Mutations in a minibinder against a Streptomyces transcriptional regulator

The target is a helix-turn-helix transcriptional regulator from Streptomyces, or possibly one domain of it.

Target sequence: MRNLRVRLPQQDDADPEREMSYDIAQQVFEERTALGLTQGELAERSGTKQPAISGIESAKKLPTLGLLLRIAAALDRRLVIRFEKIKDSE

Starting binder sequence: MKLEEVVALLKERFKDISAAIPSNDDVYIAFLKINGRSLYIVNDKKNTDLFGMKPWGALEKSDLQTIIDAVAEVAPNGELIIGPPSNQ

Here is the predicted structure of the unmutated complex.
Amino acid sequence: MRNLRVRLPQQDDADPEREMSYDIAQQVFEERTALGLTQGELAERSGTKQPAISGIESAKKLPTLGLLLRIAAALDRRLVIRFEKIKDSE
Amino acid sequence: MKLEEVVALLKERFKDISAAIPSNDDVYIAFLKINGRSLYIVNDKKNTDLFGMKPWGALEKSDLQTIIDAVAEVAPNGELIIGPPSNQ
């Protein structure tokens, strides 16, 4: 009999840096492949090297904001950053 | 690897699916697009019964249940942490 526990994240599950790296990695991968670009081609357009793109897309490390801005421009995208309020307890 | 088993099941059960599994030293991660909706699934390398997923936008309930069932088949005594949608 299957007993898989399904739950929402709790406070101690939070790892916002890793979660952000997954979100960025997926978006860069999807945008790059939609354009038919290789990682090396995206690296050239972004003024960086292919290992940097590979590391971002495999969620190994967060890019600097400066690099992320160049990647967004190379993907013909505008980077939007917002601070949103965490849900009030009352 | 349990994550590859989950992805294989999902490819059998969804007609409109694409998947990529990049190499990562700390976790197994799969980037998925299912019926036009992006999500990722992670599987802990040290505790392979521990999964997490985060949908980009609202999944249909039947699609979510299909994913839960696939994880349950691969890890019947495991745990799946589902994060909220990334927008709003």

All structures and binding effects described here come from computation, and none has been measured.

1. The first candidate carries the binder mutations Glu73→Gly and Ile82→Met. Glu73, in the second helix, forms a salt bridge with target Arg2, while Ile82, in the fifth strand, touches target Val6 and pairs backbones with Arg7. The candidate is predicted to bind worse than the starting design. Met82 preserves both contacts, but Gly73 loses the salt bridge and may also loosen the helix.

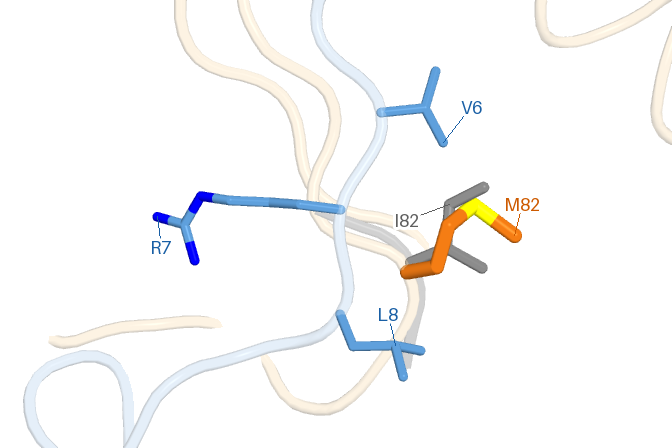
Ile82→Met beside target Val6, Arg7 and Leu8, with the old side chain gray, the new one orange and target residues blue. Each close-up shows one of several predicted models, with close polar atoms joined by dashes; only those that persist from model to model count as bonds in the text.

2. Leu32→Lys alters a second-strand residue whose backbone hydrogen-bonds to target Gln26, and Glu73→Arg reverses the charge facing target Arg2. Together they are computed to be strongly unfavorable. No reliable binding pose emerges, so repulsion from target Arg2 is only a possible cause.

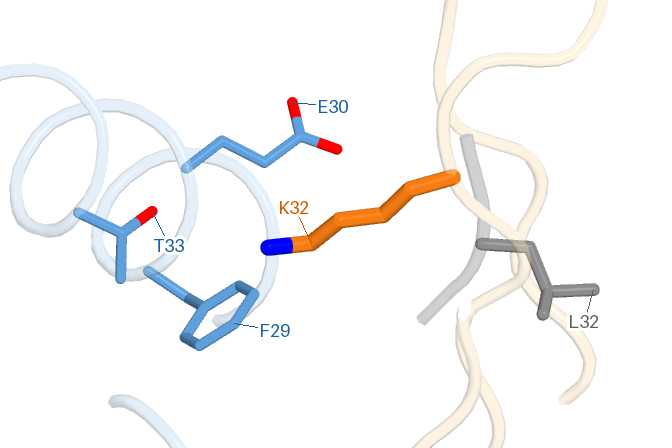
Leu32→Lys, overlaid on the earlier design's pose, near target Phe29, Glu30 and Thr33.

3. Tyr40→His changes a third-strand ring that rests against target Tyr22. The mutation is predicted to be neutral and is not kept. His40 retains that contact and adds a hydrogen bond to target Gln26, which may just compensate for the smaller ring.

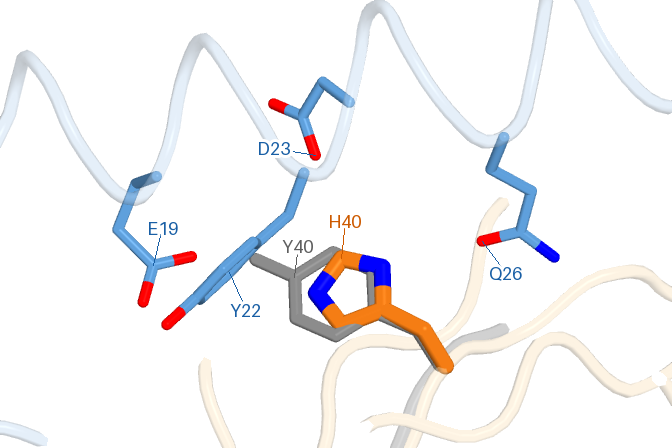
Tyr40→His with target Glu19, Tyr22, Asp23 and Gln26.

4. In the fifth strand, Glu79→Arg replaces the salt-bridge partner of target Arg5 and Arg7. It is predicted to impair binding. Arg79 puts positive charge beside both arginines, and the switch from attraction to repulsion probably outweighs a new salt bridge between binder Asp26 and target Arg18.

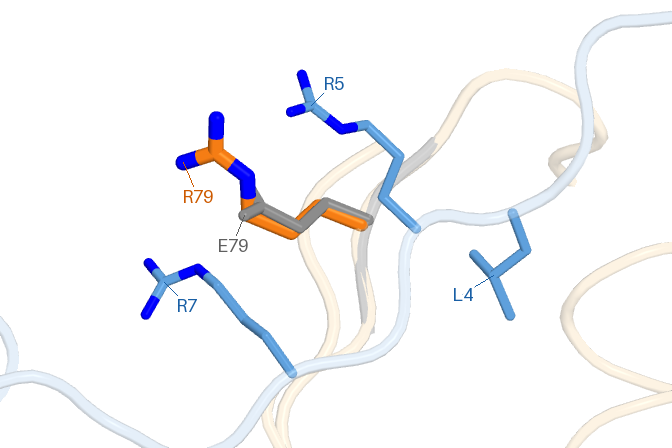
Glu79→Arg with target Leu4, Arg5 and Arg7.

5. Ile81→Trp enlarges a fifth-strand side chain lying against target Arg7 and Pro9. This candidate is predicted to bind much more weakly. Trp81 touches both residues and also target Leu8, so lost contacts are not the explanation. A β-branched residue may simply suit the paired strand better than a bulky ring.

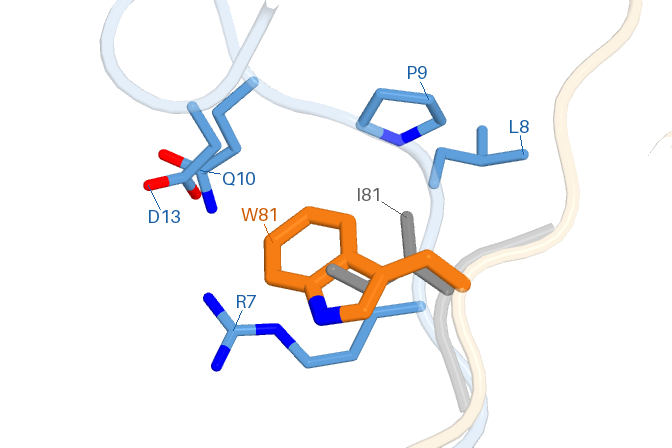
Ile81→Trp near target Arg7, Leu8, Pro9 and Asp13.

6. Ile29→Lys introduces a charge where the second strand meets target Tyr22. The effect is predicted to be severely deleterious. The complex cannot be modelled with confidence, but partly burying a charge at a hydrophobic contact would plausibly be costly.

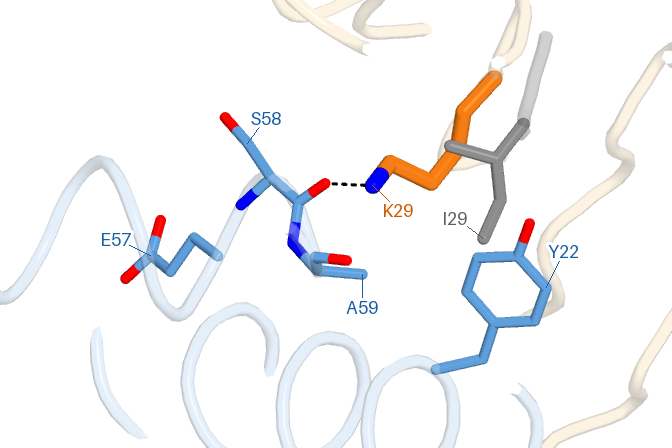
Ile29→Lys with target Tyr22, Glu57, Ser58 and Ala59.

7. Asp69→Tyr affects a second-helix residue that only grazes target Arg2. The mutation is computed to be unfavorable. Tyr69 finds no lasting partner on the target, while binder Asp26 gains a salt bridge to target Arg18. These contacts leave the result unexplained.

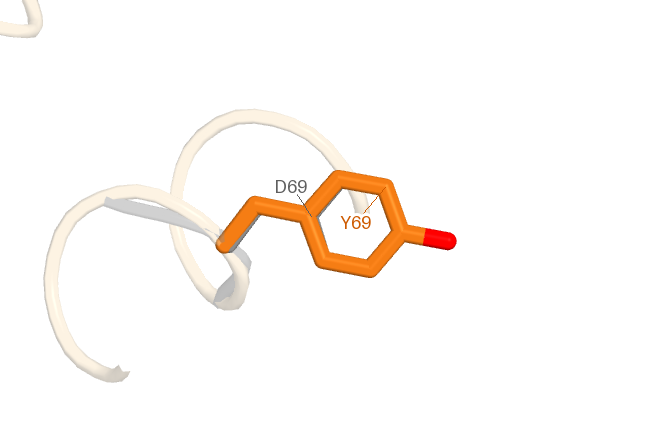
Asp69→Tyr, with no target residue near enough to be drawn.

8. Phe31→Tyr adds a hydroxyl to a second-strand ring seated on target Ala25 and Gln26. The candidate is predicted to bind worse. Tyr31 keeps those contacts, reaches target Phe29 and Glu57, and hydrogen-bonds to the latter's backbone. Stripping water from the hydroxyl may cost more than the new bond returns.

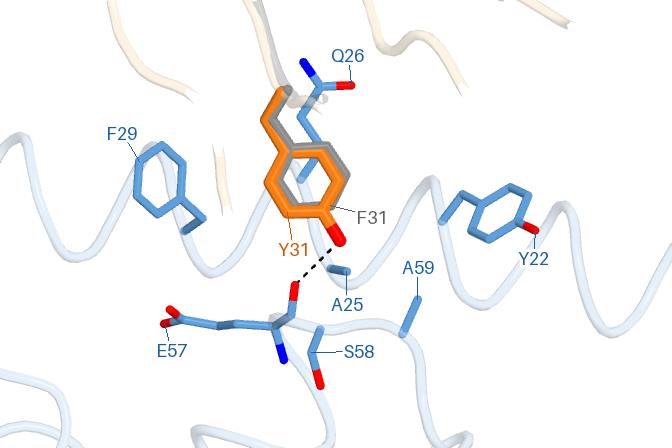
Phe31→Tyr among target Ala25, Gln26, Phe29 and Glu57.

9. Asp69→Glu and Ala72→Ile both enlarge second-helix residues. Asp69 brushes target Arg2, and Ala72 fits against target Arg2 and Leu4. The pair is predicted to impair binding greatly. Glu69 makes no stable target contact and Ile72 keeps the same partners, so the contacts show no clear cause, although isoleucine could crowd the site or strain the helix.

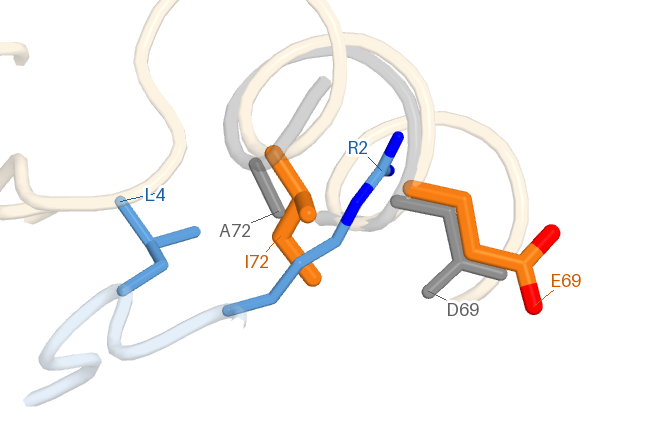
Ala72→Ile and Asp69→Glu with target Arg2 and Leu4.

10. Ile81→Tyr revisits the position against target Arg7 and Pro9. It is computed to be highly unfavorable. Tyr81 touches and hydrogen-bonds to target Arg7 but leaves Pro9, and binder Ile68 loses contact with target Val6. As with tryptophan, a large ring seems to fit this strand poorly.

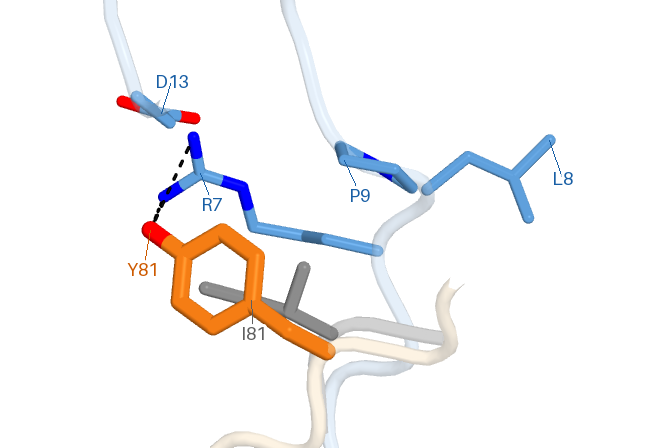
Ile81→Tyr beside target Arg7, Leu8, Pro9 and Asp13.

11. Phe31→His places a polar ring where phenylalanine meets target Ala25 and Gln26. The candidate is predicted to bind more weakly, leaving the starting design as the running best. His31 reaches target Phe29 and hydrogen-bonds to Gln26 and the Glu57 backbone. Among other shifts, binder Asn24 loses its hydrogen bonds to target Ser58 and Ala59. Together with the tyrosine result, this suggests a preference for a nonpolar ring.

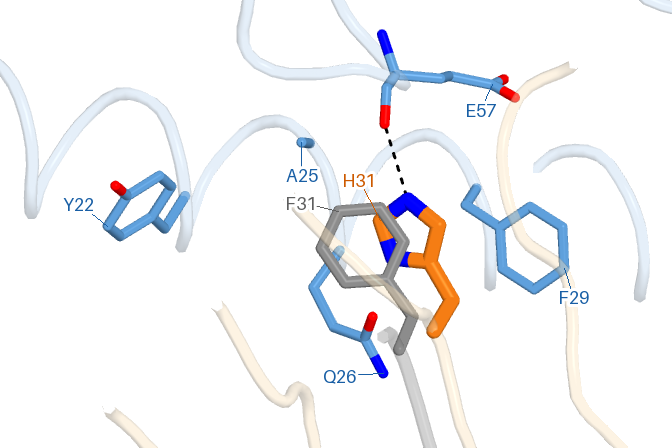
Phe31→His among target Ala25, Gln26, Phe29 and Glu57.

12. Pro22→Lys replaces a first-strand residue in contact with target Ser58. The mutation is predicted to improve binding, and the candidate becomes the running best. Lys22 still touches Ser58, extends along target Phe29 and forms a salt bridge with target Glu57. The added packing and charge pairing apparently outweigh the nearness of the target's positive Arg32.

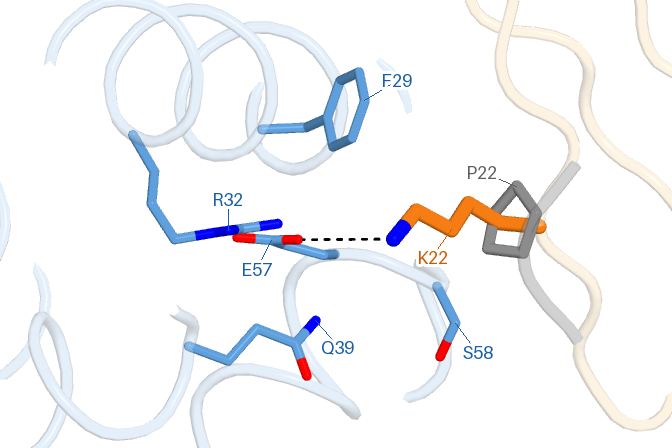
Pro22→Lys with target Phe29, Arg32, Glu57 and Ser58.

13. Tyr40→Arg and Trp56→Arg exchange two aromatic residues, the first against target Tyr22 and the second in a loop against target Asp23 and Gln27. The combination is computed to be favorable and joins Lys22 in the running best. Arg40 keeps the Tyr22 contact, forms salt bridges with target Glu19 and Asp23, and hydrogen-bonds to Gln26, while Arg56 pairs with target Glu30. Matching this acidic helix face probably repays the loss of binder Lys54's bridge to Asp23, though neither mutation can be credited alone.

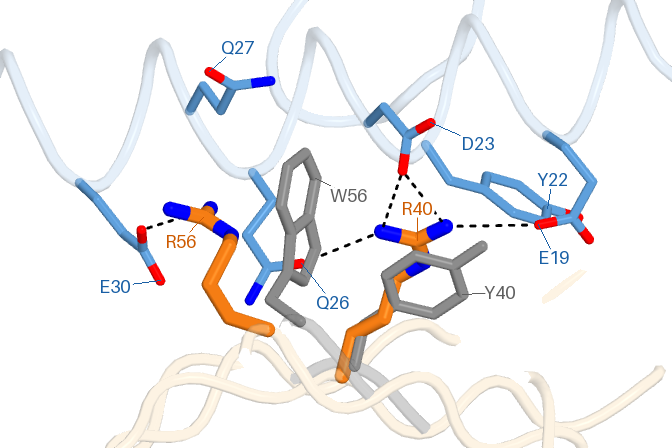
Tyr40→Arg and Trp56→Arg along target Glu19, Tyr22, Asp23, Gln26 and Glu30.

14. Gly52→Lys, in the fourth strand, and Glu60→Ala, in a loop, change residues with no persistent target contact. The pair is predicted to be neutral and is not carried forward. Lys52 only skims target Asp13 and Ala60 remains unengaged, which is consistent with the lack of effect.

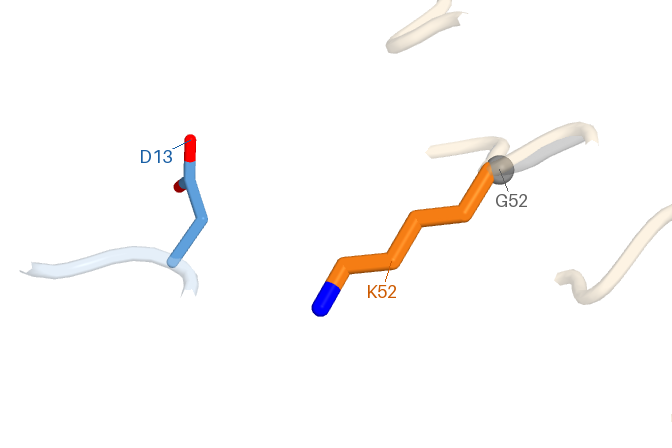
Gly52→Lys with target Asp13.

15. Gly52→Lys returns with Met53→Leu and Ile82→Val. Of the old residues, only Ile82 steadily engages the target, at Val6 and the Arg7 backbone. This candidate is predicted to bind more tightly, and all three mutations enter the running best. Lys52 now forms a salt bridge with target Glu19, Leu53 stays off the target, and Val82 keeps the backbone bond while giving up Val6. The bridge may help, but Lys52 also appears in the preceding neutral pair, so its companions may matter.

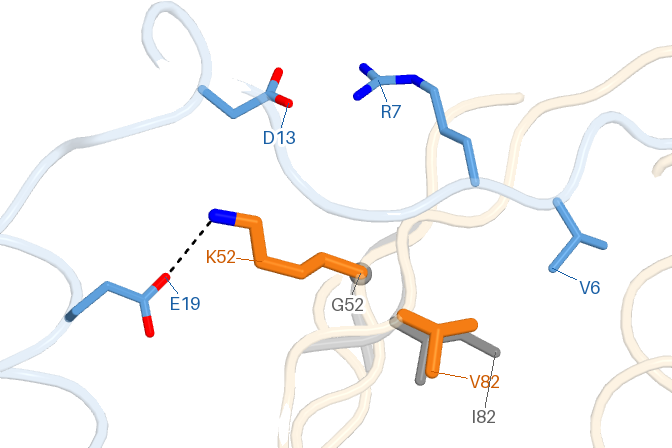
Ile82→Val and Gly52→Lys with target Val6, Arg7, Asp13 and Glu19.

16. Phe31→Ala, Ile68→Leu and Gly83→Ile come together. Phe31 now covers target Ala25, Gln26 and Phe29, helical Ile68 meets target Val6, and loop residue Gly83 grazes target Pro9. The set is predicted to be deleterious. Ala31 retains only Gln26, and the other two new residues make marginal contacts. Loss of the ring is a likely contributor, as is looser packing at target Val6.

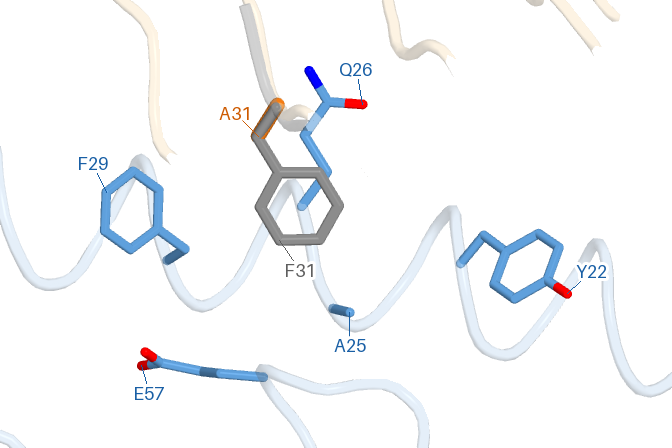
Phe31→Ala facing target Ala25, Gln26 and Phe29.

17. This candidate combines Ala20→Arg, Leu39→Arg and Gly83→Leu. First-strand Ala20 touches target Phe29, the third-strand Leu39 backbone bonds to target Gln26, and Gly83 lies at the edge of target Pro9. It is predicted to bind far worse. Arg20 adds hydrogen bonds to the target backbone at Ala25 and Glu57, Arg39 keeps the backbone bond, and Leu83 settles against Pro9. Binder Lys22, however, loses its packing against target Phe29 and Glu57, so Arg20 may be competing for the same space.

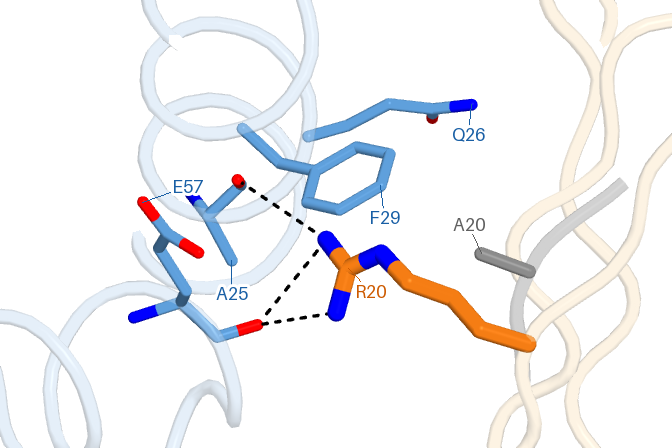
Ala20→Arg near target Ala25, Gln26, Phe29 and Glu57.

18. Arg40→Met removes the charge paired with target Glu19 and Asp23, and Glu73→Asp shortens the partner of target Arg2. The result is computed to be unfavorable. Met40 lies against target Tyr22 and Gln26 but cannot form salt bridges, while Asp73 keeps its bridge and loses its packing. Either loss could contribute, even though binder Lys54 now pairs with target Glu19.

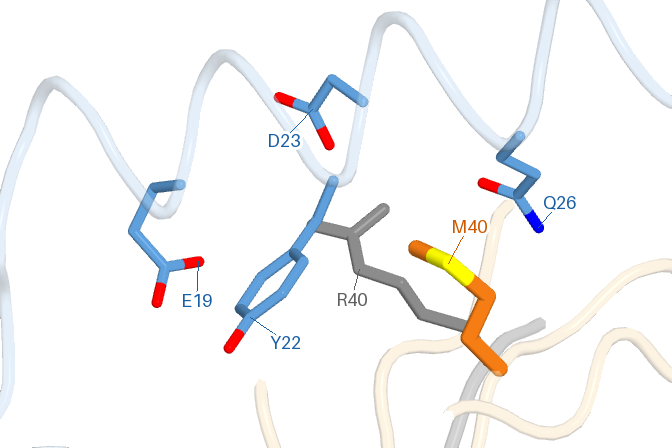
Arg40→Met with target Glu19, Tyr22, Asp23 and Gln26.

The overall best is candidate 15, which carries Pro22→Lys, Tyr40→Arg, Gly52→Lys, Met53→Leu, Trp56→Arg and Ile82→Val. It is predicted to bind far better than the starting design, and its interface is modelled with confidence.

Final binder sequence: MKLEEVVALLKERFKDISAAIKSNDDVYIAFLKINGRSLRIVNDKKNTDLFKLKPRGALEKSDLQTIIDAVAEVAPNGELIVGPPSNQ

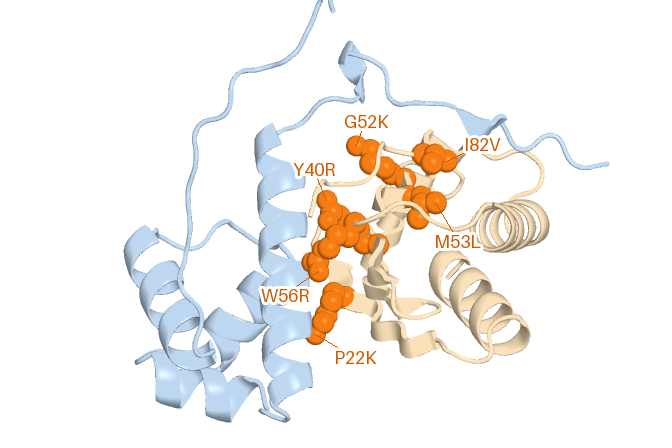
The final complex, with the target pale blue, the binder pale orange and the side chains that differ from the start as orange spheres.

The predictions favor a binder that brings long, positive side chains to the target's acidic helices: Lys22 at target Glu57, Arg40 at Glu19 and Asp23, Lys52 at Glu19, and Arg56 at Glu30. Only Lys22 has support from a single mutation. Among these charges, the predictions favor nonpolar packing, with binder Ile29 against target Tyr22 and binder Phe31 over target Ala25, Gln26 and Phe29.

Along the target's arginine-rich N-terminal segment, the preferred charge reverses. There the favored binder pairs backbones through residues 76 to 82, offers Glu79 and probably Glu73 to the arginines, and keeps a compact, branched Ile81. The predictions argue against positive charge at binder positions 29 and 79, large rings at 81 and polar rings at 31. With less certainty, they also disfavor enlarging Ala20 or Ala72. Extra contacts or hydrogen bonds do not by themselves signal better predicted binding.